Substitutions in a minibinder against an HTH tetR-type domain-containing protein

The target is an HTH tetR-type domain-containing protein from Actinomycetes.

Target sequence: MTWLRDEKSEAAAEKILDAAAELFVERGVATTGMGDIAKAAGCSRATLYRYFDGRGALHRAFVHREARRLGEQVAAEVADIADPAERITDAILASVRAVRETPSLAAWFAVGDAGIASELASTSEVIEVLGVTFLAGTAGGDPAELPRQARWVVRVIVSLLTVPGVDDADERAMVEQFVVPALVPGQAIVPNA

Starting binder sequence: EPGLTYFQRKEREYREAARELFKVLRQLAEAKAAGDDDIDDLERLYRQLKEALKNVKKVFFGQ

Modelled complex:
Amino acid sequence: MTWLRDEKSEAAAEKILDAAAELFVERGVATTGMGDIAKAAGCSRATLYRYFDGRGALHRAFVHREARRLGEQVAAEVADIADPAERITDAILASVRAVRETPSLAAWFAVGDAGIASELASTSEVIEVLGVTFLAGTAGGDPAELPRQARWVVRVIVSLLTVPGVDDADERAMVEQFVVPALVPGQAIVPNA
Amino acid sequence: EPGLTYFQRKEREYREAARELFKVLRQLAEAKAAGDDDIDDLERLYRQLKEALKNVKKVFFGQ
């Protein structure tokens, strides 16, 4: 039955990615190979390649899964915030915090691995779509600008993960003052009258 | 599907949903740049955007 086969395939893929996550923490992202992952997941390399046709595919699959999970977590955390500027500010900072607090995600921003994370984040249609979807549901701005705004937000998050601010208050100030005003229509350029 | 890995199938699903969303967003950008004030055209594009976002939620989150 097709749905039973899909469920088994999904479960096996999840097990493989979970094994990879543990190895990313223990050994780093760039130094973890497909052979290591197959061994940790308890499958052959041939079986692993039926799921992911190389390390690049596995890296994308992991990042996409974690970005989807993060997107859901962050959306839930900020759902009750009525003010769009505050909601977007808190969403950006919650995203940064969640990555820092999750060892398998934080591993991607270790010295020597941050280039991998930056490239994947900046070229991923999945991550851009997650950003577009969040912004479309939060701000009532110009839909035509959503892709550019999503790409900008992703760059801000990657930048803070690569080069942290002085402290949490500094990072909030940067986001509130220099990022979010450009995302909330009519707020950043309209004088208080 | 024959000849595709598990993740190749998932990537194709994500890519297809993403491309439909970006197509609608591009059409909205073009209508804005052209000064298109046709209410029926704009309502159609916003309805298509709403459907594309709904499809993204279904494909990406199982919603």

All structures and binding outcomes here are computed by a predictive model rather than measured.

Round 1. The substitutions are F22L and L28M, both in the binder's first helix. Phe22 lies against target Glu128, Val129 and Pro147, while Leu28 only grazes target Pro143 and Ala144. The pair is predicted to boost binding, and this variant becomes the parent, the design on which further substitutions are made. Leu22 keeps the ring's partners and adds target Glu125, and Met28 settles against Pro143. Both may fit this surface more closely, though their contributions cannot be separated.

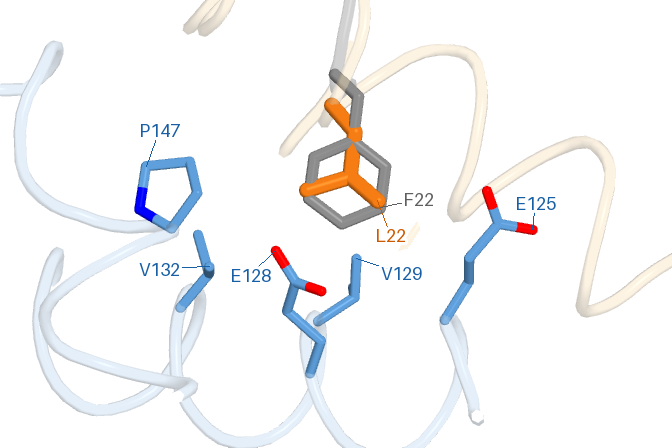
F22L, with the old side chain in gray, the new one in orange, and target Glu125, Glu128, Val129, Val132 and Pro147 in blue. Throughout, dashed lines are the polar contacts of just the one model drawn; the discussion ignores those that don't recur across predictions.

Round 2. L22Y comes with L53E. In the parent, Leu22 touches target Glu125, Glu128, Val129 and Pro147, and Leu53, in the second helix, rests on target Ala136. The variant is expected to be a weaker binder and is dropped. Tyr22 hydrogen bonds to Glu128 but gives up Glu125, while Glu53 hardly reaches the target. The new hydrogen bond probably does not repay the lost packing.

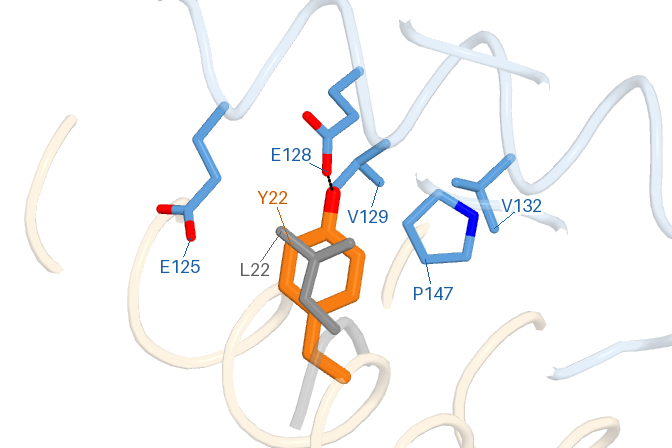
L22Y beside target Glu125, Glu128, Val129, Val132 and Pro147.

Round 3. L22M changes the same leucine, and F61H replaces a ring at the end of the second helix that lies against target Arg68, Glu72 and Leu130. Together they are predicted to diminish binding, so the parent stays. Met22 retains only target Val129 and Pro147. His61 hydrogen bonds to Glu72 but leaves Leu130. Reduced packing at either site could account for the result.

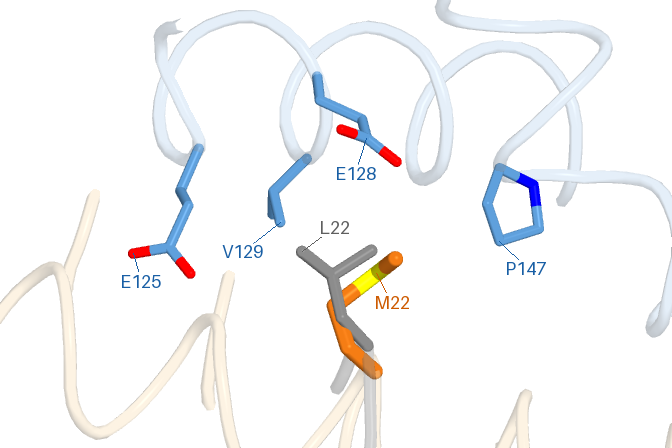
L22M with target Glu125, Glu128, Val129 and Pro147.

Round 4. Y6Q and F61D alter opposite ends of the binder chain. Tyr6 rests on target Ser9 and Glu10, and Phe61 on target Arg68, Glu72 and Leu130. The pair is predicted to be damaging and is not kept. Gln6 shifts to target Asp6, and Asp61 finds no lasting partner. A short carboxylate is likely a poor replacement for a ring between a leucine and an acidic glutamate.

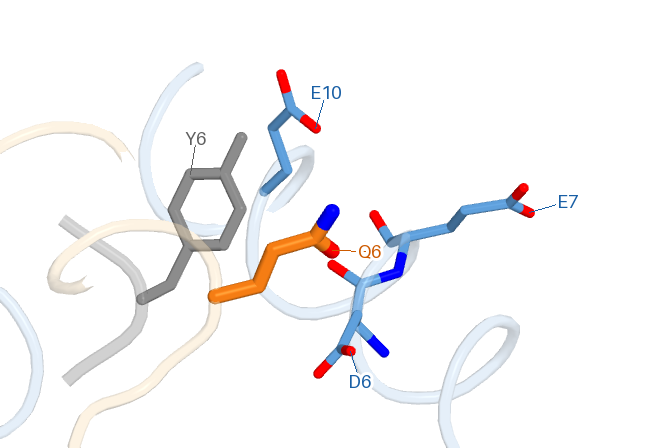
Y6Q near target Asp6, Glu7 and Glu10, with the old binder overlaid on the new pose.

Round 5. The substitutions are T5Y and E11T. Thr5, in the binder's opening loop, touches target Arg50 and Tyr51 and hydrogen bonds to the latter's backbone; binder Glu11 hydrogen bonds to target His64. The pair is predicted to be tolerated, with no gain to carry forward. Neither new residue holds a steady contact, but binder Pro2, Gly3 and Leu4 now meet target Arg5, Ser9 and Arg50, respectively. The loop seems able to compensate by rearranging.

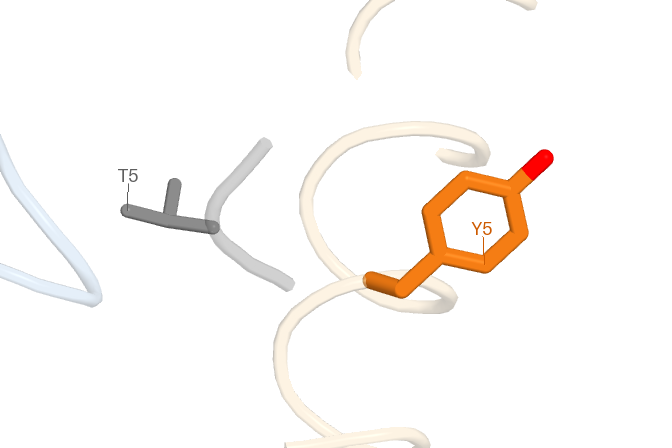
T5Y, with the old binder overlaid on the new pose and no target residue near enough to draw.

Round 6. E11I is paired with F60W. Glu11 bonds to target His64, and Phe60 sits among target Arg68, Val126, Val129 and Leu130. This variant is expected to be a much weaker binder and is set aside. Trp60 keeps the same neighbors, Ile11 only brushes His64, and binder Thr5 and Tyr6 lose packing contacts. Since losing the His64 bond is tolerated in round 5, the bulky indole may be shifting the binder, although the isoleucine could also contribute.

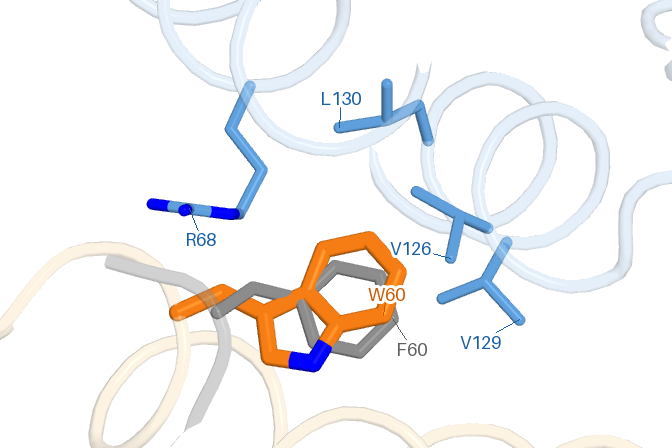
F60W among target Arg68, Val126, Val129 and Leu130.

Round 7. Y6H and Y46V replace two binder tyrosines, Tyr6 on target Ser9 and Glu10, and Tyr46, in the second helix, on target Pro143. Predicted binding is essentially unchanged, and the parent is retained. His6 touches target Asp6 and Glu10, while Val46 makes no persistent contact. Neither tyrosine appears essential.

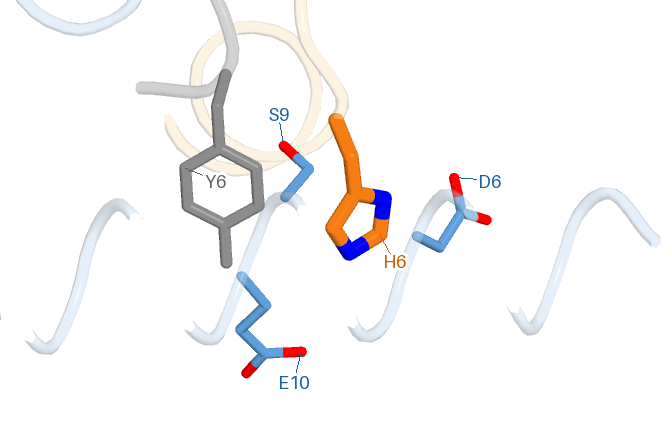
Y6H near target Asp6, Ser9 and Glu10, with the old binder superimposed on the new pose.

Round 8. Y6F removes the hydroxyl from the ring beside target Ser9 and Glu10, and F61E replaces the ring on target Arg68, Glu72 and Leu130. The combination is predicted to diminish binding and is discarded. Phe6 still meets Glu10, but Glu61 only skims Glu72. Because binder position 6 accepts histidine, the likelier cause is again an acid displacing nonpolar packing at position 61.

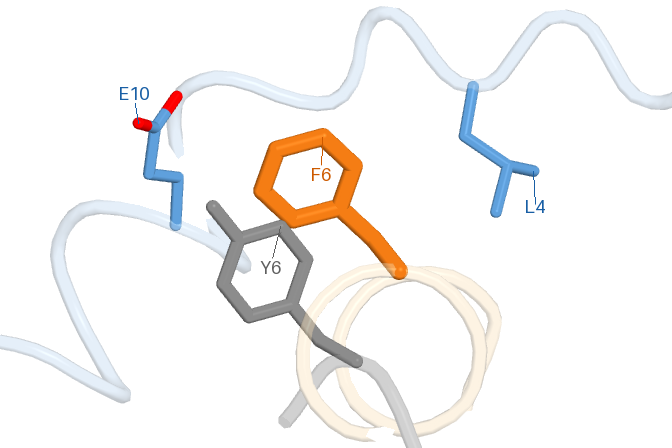
Y6F near target Leu4 and Glu10, with the old binder overlaid on the new pose.

Round 9. L25H and K32E lie in the later part of the first helix. Leu25 contacts target Val132, Pro143 and Pro147, and Lys32 forms a salt bridge with target Asp142. A weaker binder is expected, so neither is kept. His25 holds those contacts, adds target Leu146 and hydrogen bonds to the Pro143 backbone, while Glu32 puts a negative charge next to Asp142. Charge repulsion and a polar ring in a nonpolar patch are both plausible costs.

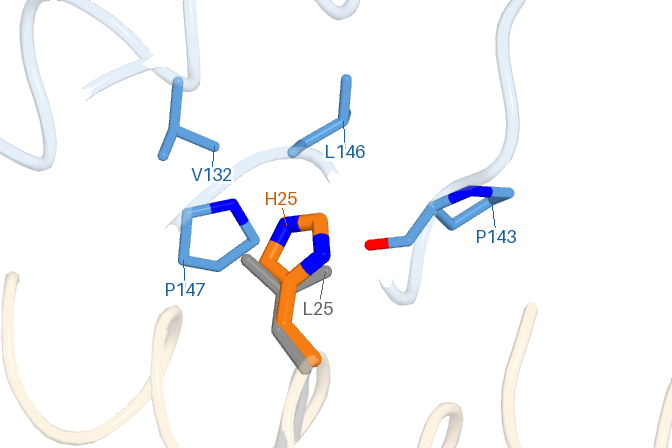
L25H against target Val132, Pro143, Leu146 and Pro147.

Round 10. Y6S shrinks the residue on target Ser9 and Glu10, and M28W enlarges the one on target Pro143. These are predicted to be tolerated without benefit, leaving the parent in place. Ser6 hydrogen bonds to the backbone of target Asp6, and Trp28 spans target Pro143 and Ala144, while binder Tyr46 loses Pro143. Both sites may be open enough to accept quite different sizes.

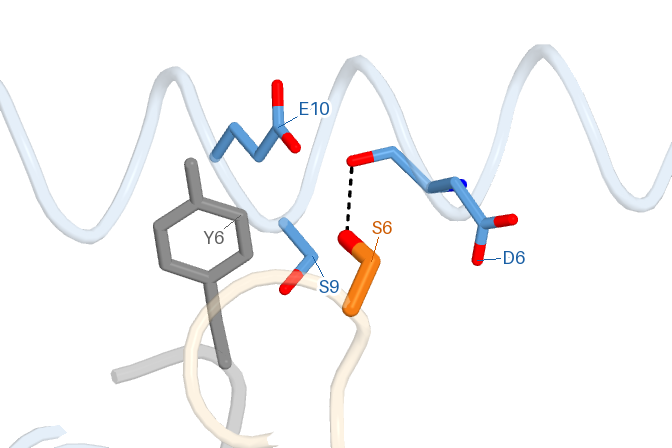
Y6S near target Asp6, Ser9 and Glu10, with the old binder superimposed on the new pose.

Round 11. F60A and F61N replace adjacent rings that together cover target Arg68, Glu72, Val126, Val129 and Leu130. The change is predicted to be severely damaging and is not adopted. The binder can no longer be placed reliably, so there are no new contacts to interpret. This suggests that the two phenylalanines jointly form a hydrophobic anchor.

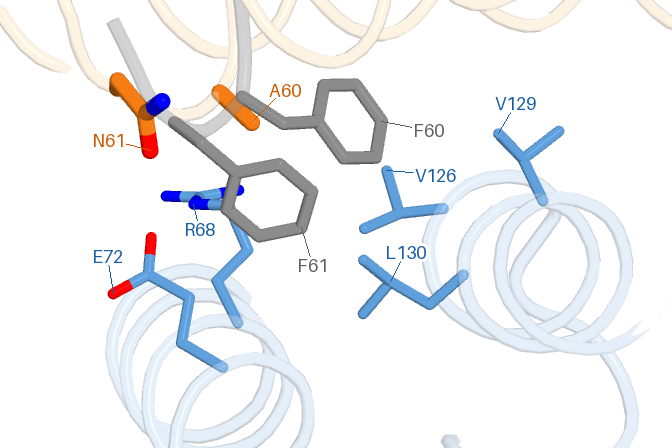
F60A and F61N with target Arg68, Glu72, Val126, Val129 and Leu130.

Round 12. L25R accompanies F60W. Leu25 lies on target Val132, Pro143 and Pro147, and Phe60 on target Arg68, Val126, Val129 and Leu130. The pair is predicted to diminish binding sharply, and the parent stands. No dependable bound arrangement emerges. A charge in the proline-lined patch could be responsible, as could the larger ring, which also features in the steep decline of round 6.

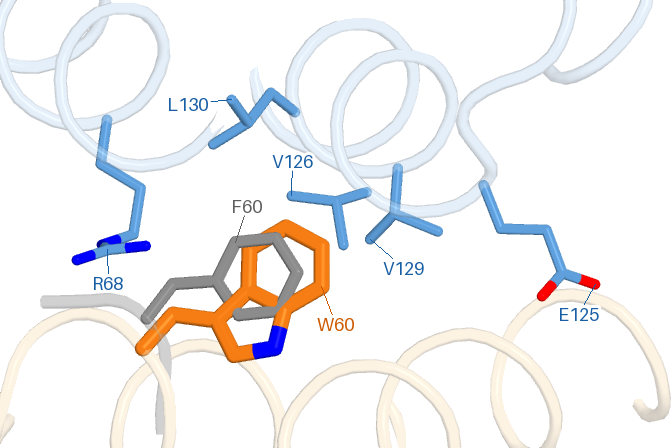
F60W with target Arg68, Glu125, Val126, Val129 and Leu130.

Round 13. The substitutions are R19P and F61M. Arg19, midway along the first helix, forms a salt bridge with target Glu125; Phe61 meets target Arg68, Glu72 and Leu130. The variant is expected to be a far weaker binder and is dropped. Its position on the target is too uncertain to assign contacts. Proline removes the charge and probably disrupts the helix, so the effect of Met61 alone remains unknown.

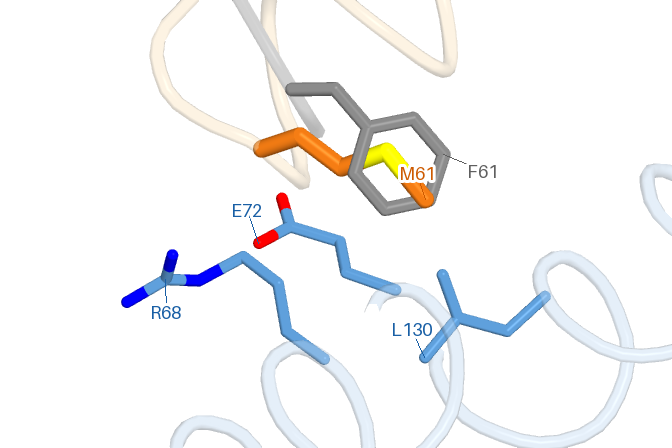
F61M beside target Arg68, Glu72 and Leu130.

Round 14. R9K and K32R exchange one basic residue for another. Binder Arg9 forms a salt bridge with target Asp6, and binder Lys32 with target Asp142. The exchange is predicted to be neutral and is not carried forward. Arg32 preserves its bridge, whereas Lys9 has no stable partner. Either positive side chain seems to suit Asp142, and the bridge to Asp6 appears dispensable.

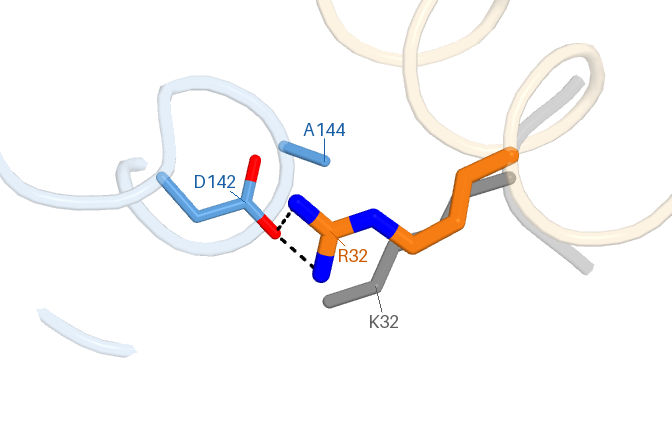
K32R next to target Asp142 and Ala144.

Round 15. F60R and F61S put a charged and a small polar residue where the binder's rings meet target Arg68, Glu72, Val126, Val129 and Leu130. They are predicted to be highly damaging, and the parent is unchanged. As in round 11, no trustworthy placement is found. Lost nonpolar packing is the likely common cause, perhaps compounded here by repulsion between binder Arg60 and target Arg68.

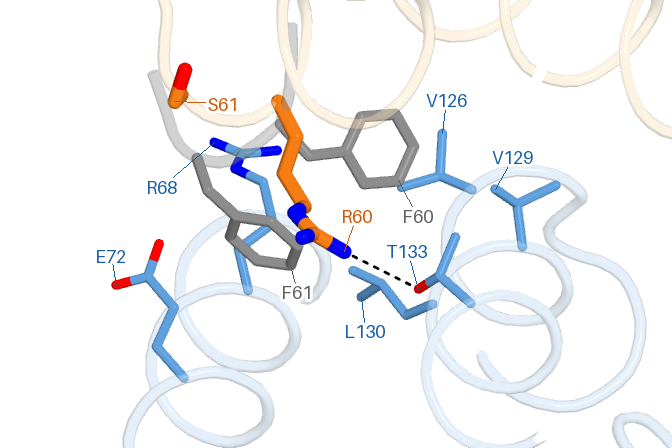
F60R and F61S with target Arg68, Glu72, Val126, Val129, Leu130 and Thr133.

Round 16. Y14R is combined with L49Y. Tyr14, in the first helix, leans on and hydrogen bonds to target Arg68, and Leu49, in the second, touches target Pro143. The pair is predicted to be advantageous, and the variant becomes the parent. Tyr49 reaches target Leu146 as well as Pro143, and Arg14 stays against Arg68 despite their like charges. Salt bridges appear between binder Glu11 and target Arg68, and between binder Lys32 and target Glu145. Wider packing and these bridges may outweigh the repulsion, but neither substitution is tested alone.

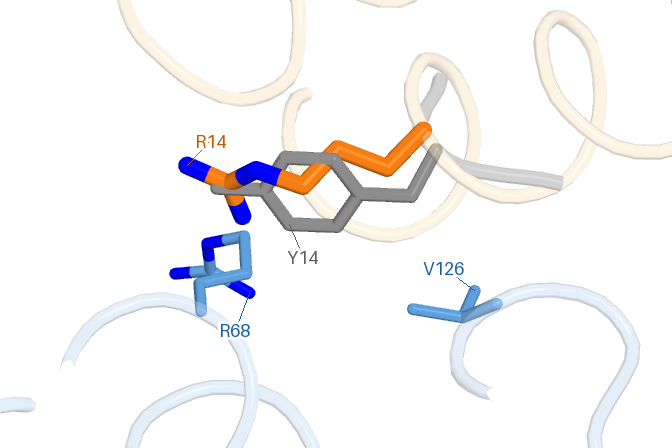
Y14R beside target Arg68 and Val126.

Round 17. L22R and F61Q are made on the new parent, where Leu22 touches target Glu125, Glu128, Val129 and Pro147, and Phe61 touches target Arg68, Glu72 and Leu130. A much weaker binder is expected, and both are discarded. Arg22 forms salt bridges with Glu125 and Glu128 but leaves Pro147, and Gln61 has only a glancing contact with Glu72. The added charge pairs apparently cannot replace the nonpolar contacts lost.

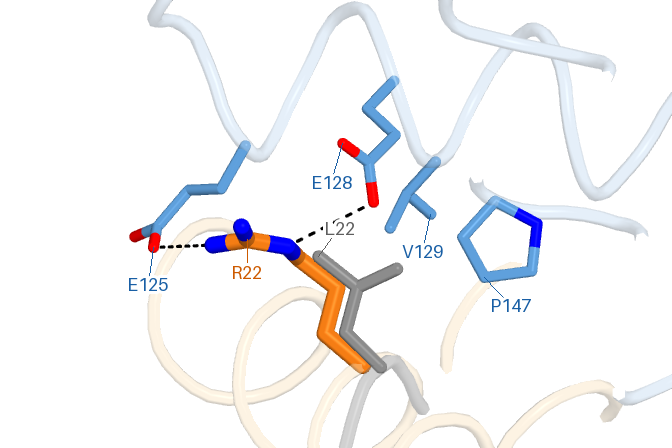
L22R with target Glu125, Glu128, Val129 and Pro147.

Round 18. E11L and A18V both fall in the first helix. Glu11 forms the salt bridge with target Arg68, and Ala18 sits against target Glu125 and Val129. They are predicted to diminish binding greatly, so the parent remains. Leu11 has no consistent contact, Val18 adds target Val126, and binder Thr5, Phe7 and Gln8 each lose an interaction. Branched valine may crowd a close approach between helices, and removing Glu11 may leave the charges of binder Arg14 and target Arg68 unbalanced.

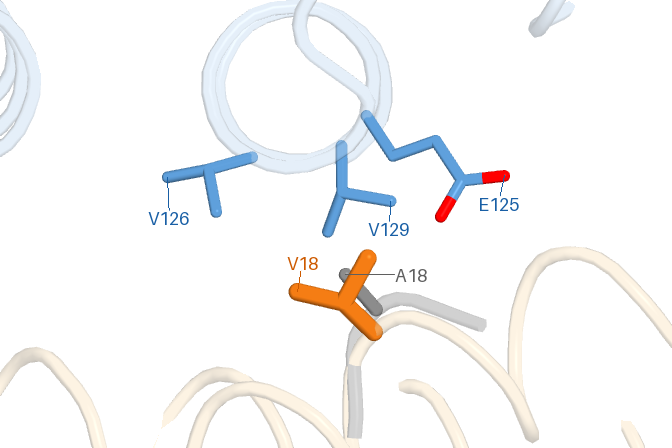
A18V against target Glu125, Val126 and Val129.

The best design overall comes from round 16 and carries Y14R, F22L, L28M and L49Y. It is expected to be a much stronger binder than the starting design, and its interface is modelled with confidence.

Final binder sequence: EPGLTYFQRKERERREAARELLKVLRQMAEAKAAGDDDIDDLERLYRQYKEALKNVKKVFFGQ

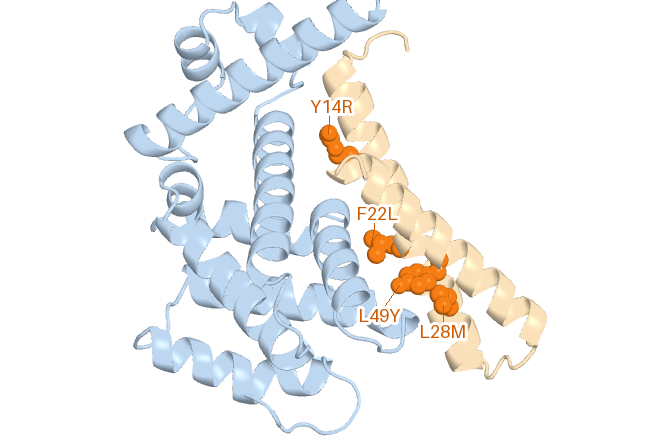
The whole final complex, with the target in pale blue, the binder in pale orange, and side chains that differ from the start as orange spheres.

The predictions favor, above all, phenylalanines at binder positions 60 and 61, covering target Val126, Val129 and Leu130 beside Arg68. They also favor leucines at 22 and 25 along the target surface from Val129 to Pro147, with Met28 and Tyr49 around target Pro143. Alanine is preferred at binder position 18, and complementary charges surround the nonpolar core: binder Glu11 facing target Arg68, Arg19 facing Glu125, and lysine or arginine at 32 facing Asp142. Binder positions 5, 6, 9 and 46 appear more permissive.

The predictions disfavor small, polar or charged replacements for the paired phenylalanines, tryptophan at 60, polar or charged residues at 22 and 25, an acid at 32 or 53, and proline within the first helix. Because the substitutions come in pairs, these preferences for single positions are inferences. Across them, predicted binding is better served by preserving close nonpolar packing than by trading it for a hydrogen bond or salt bridge.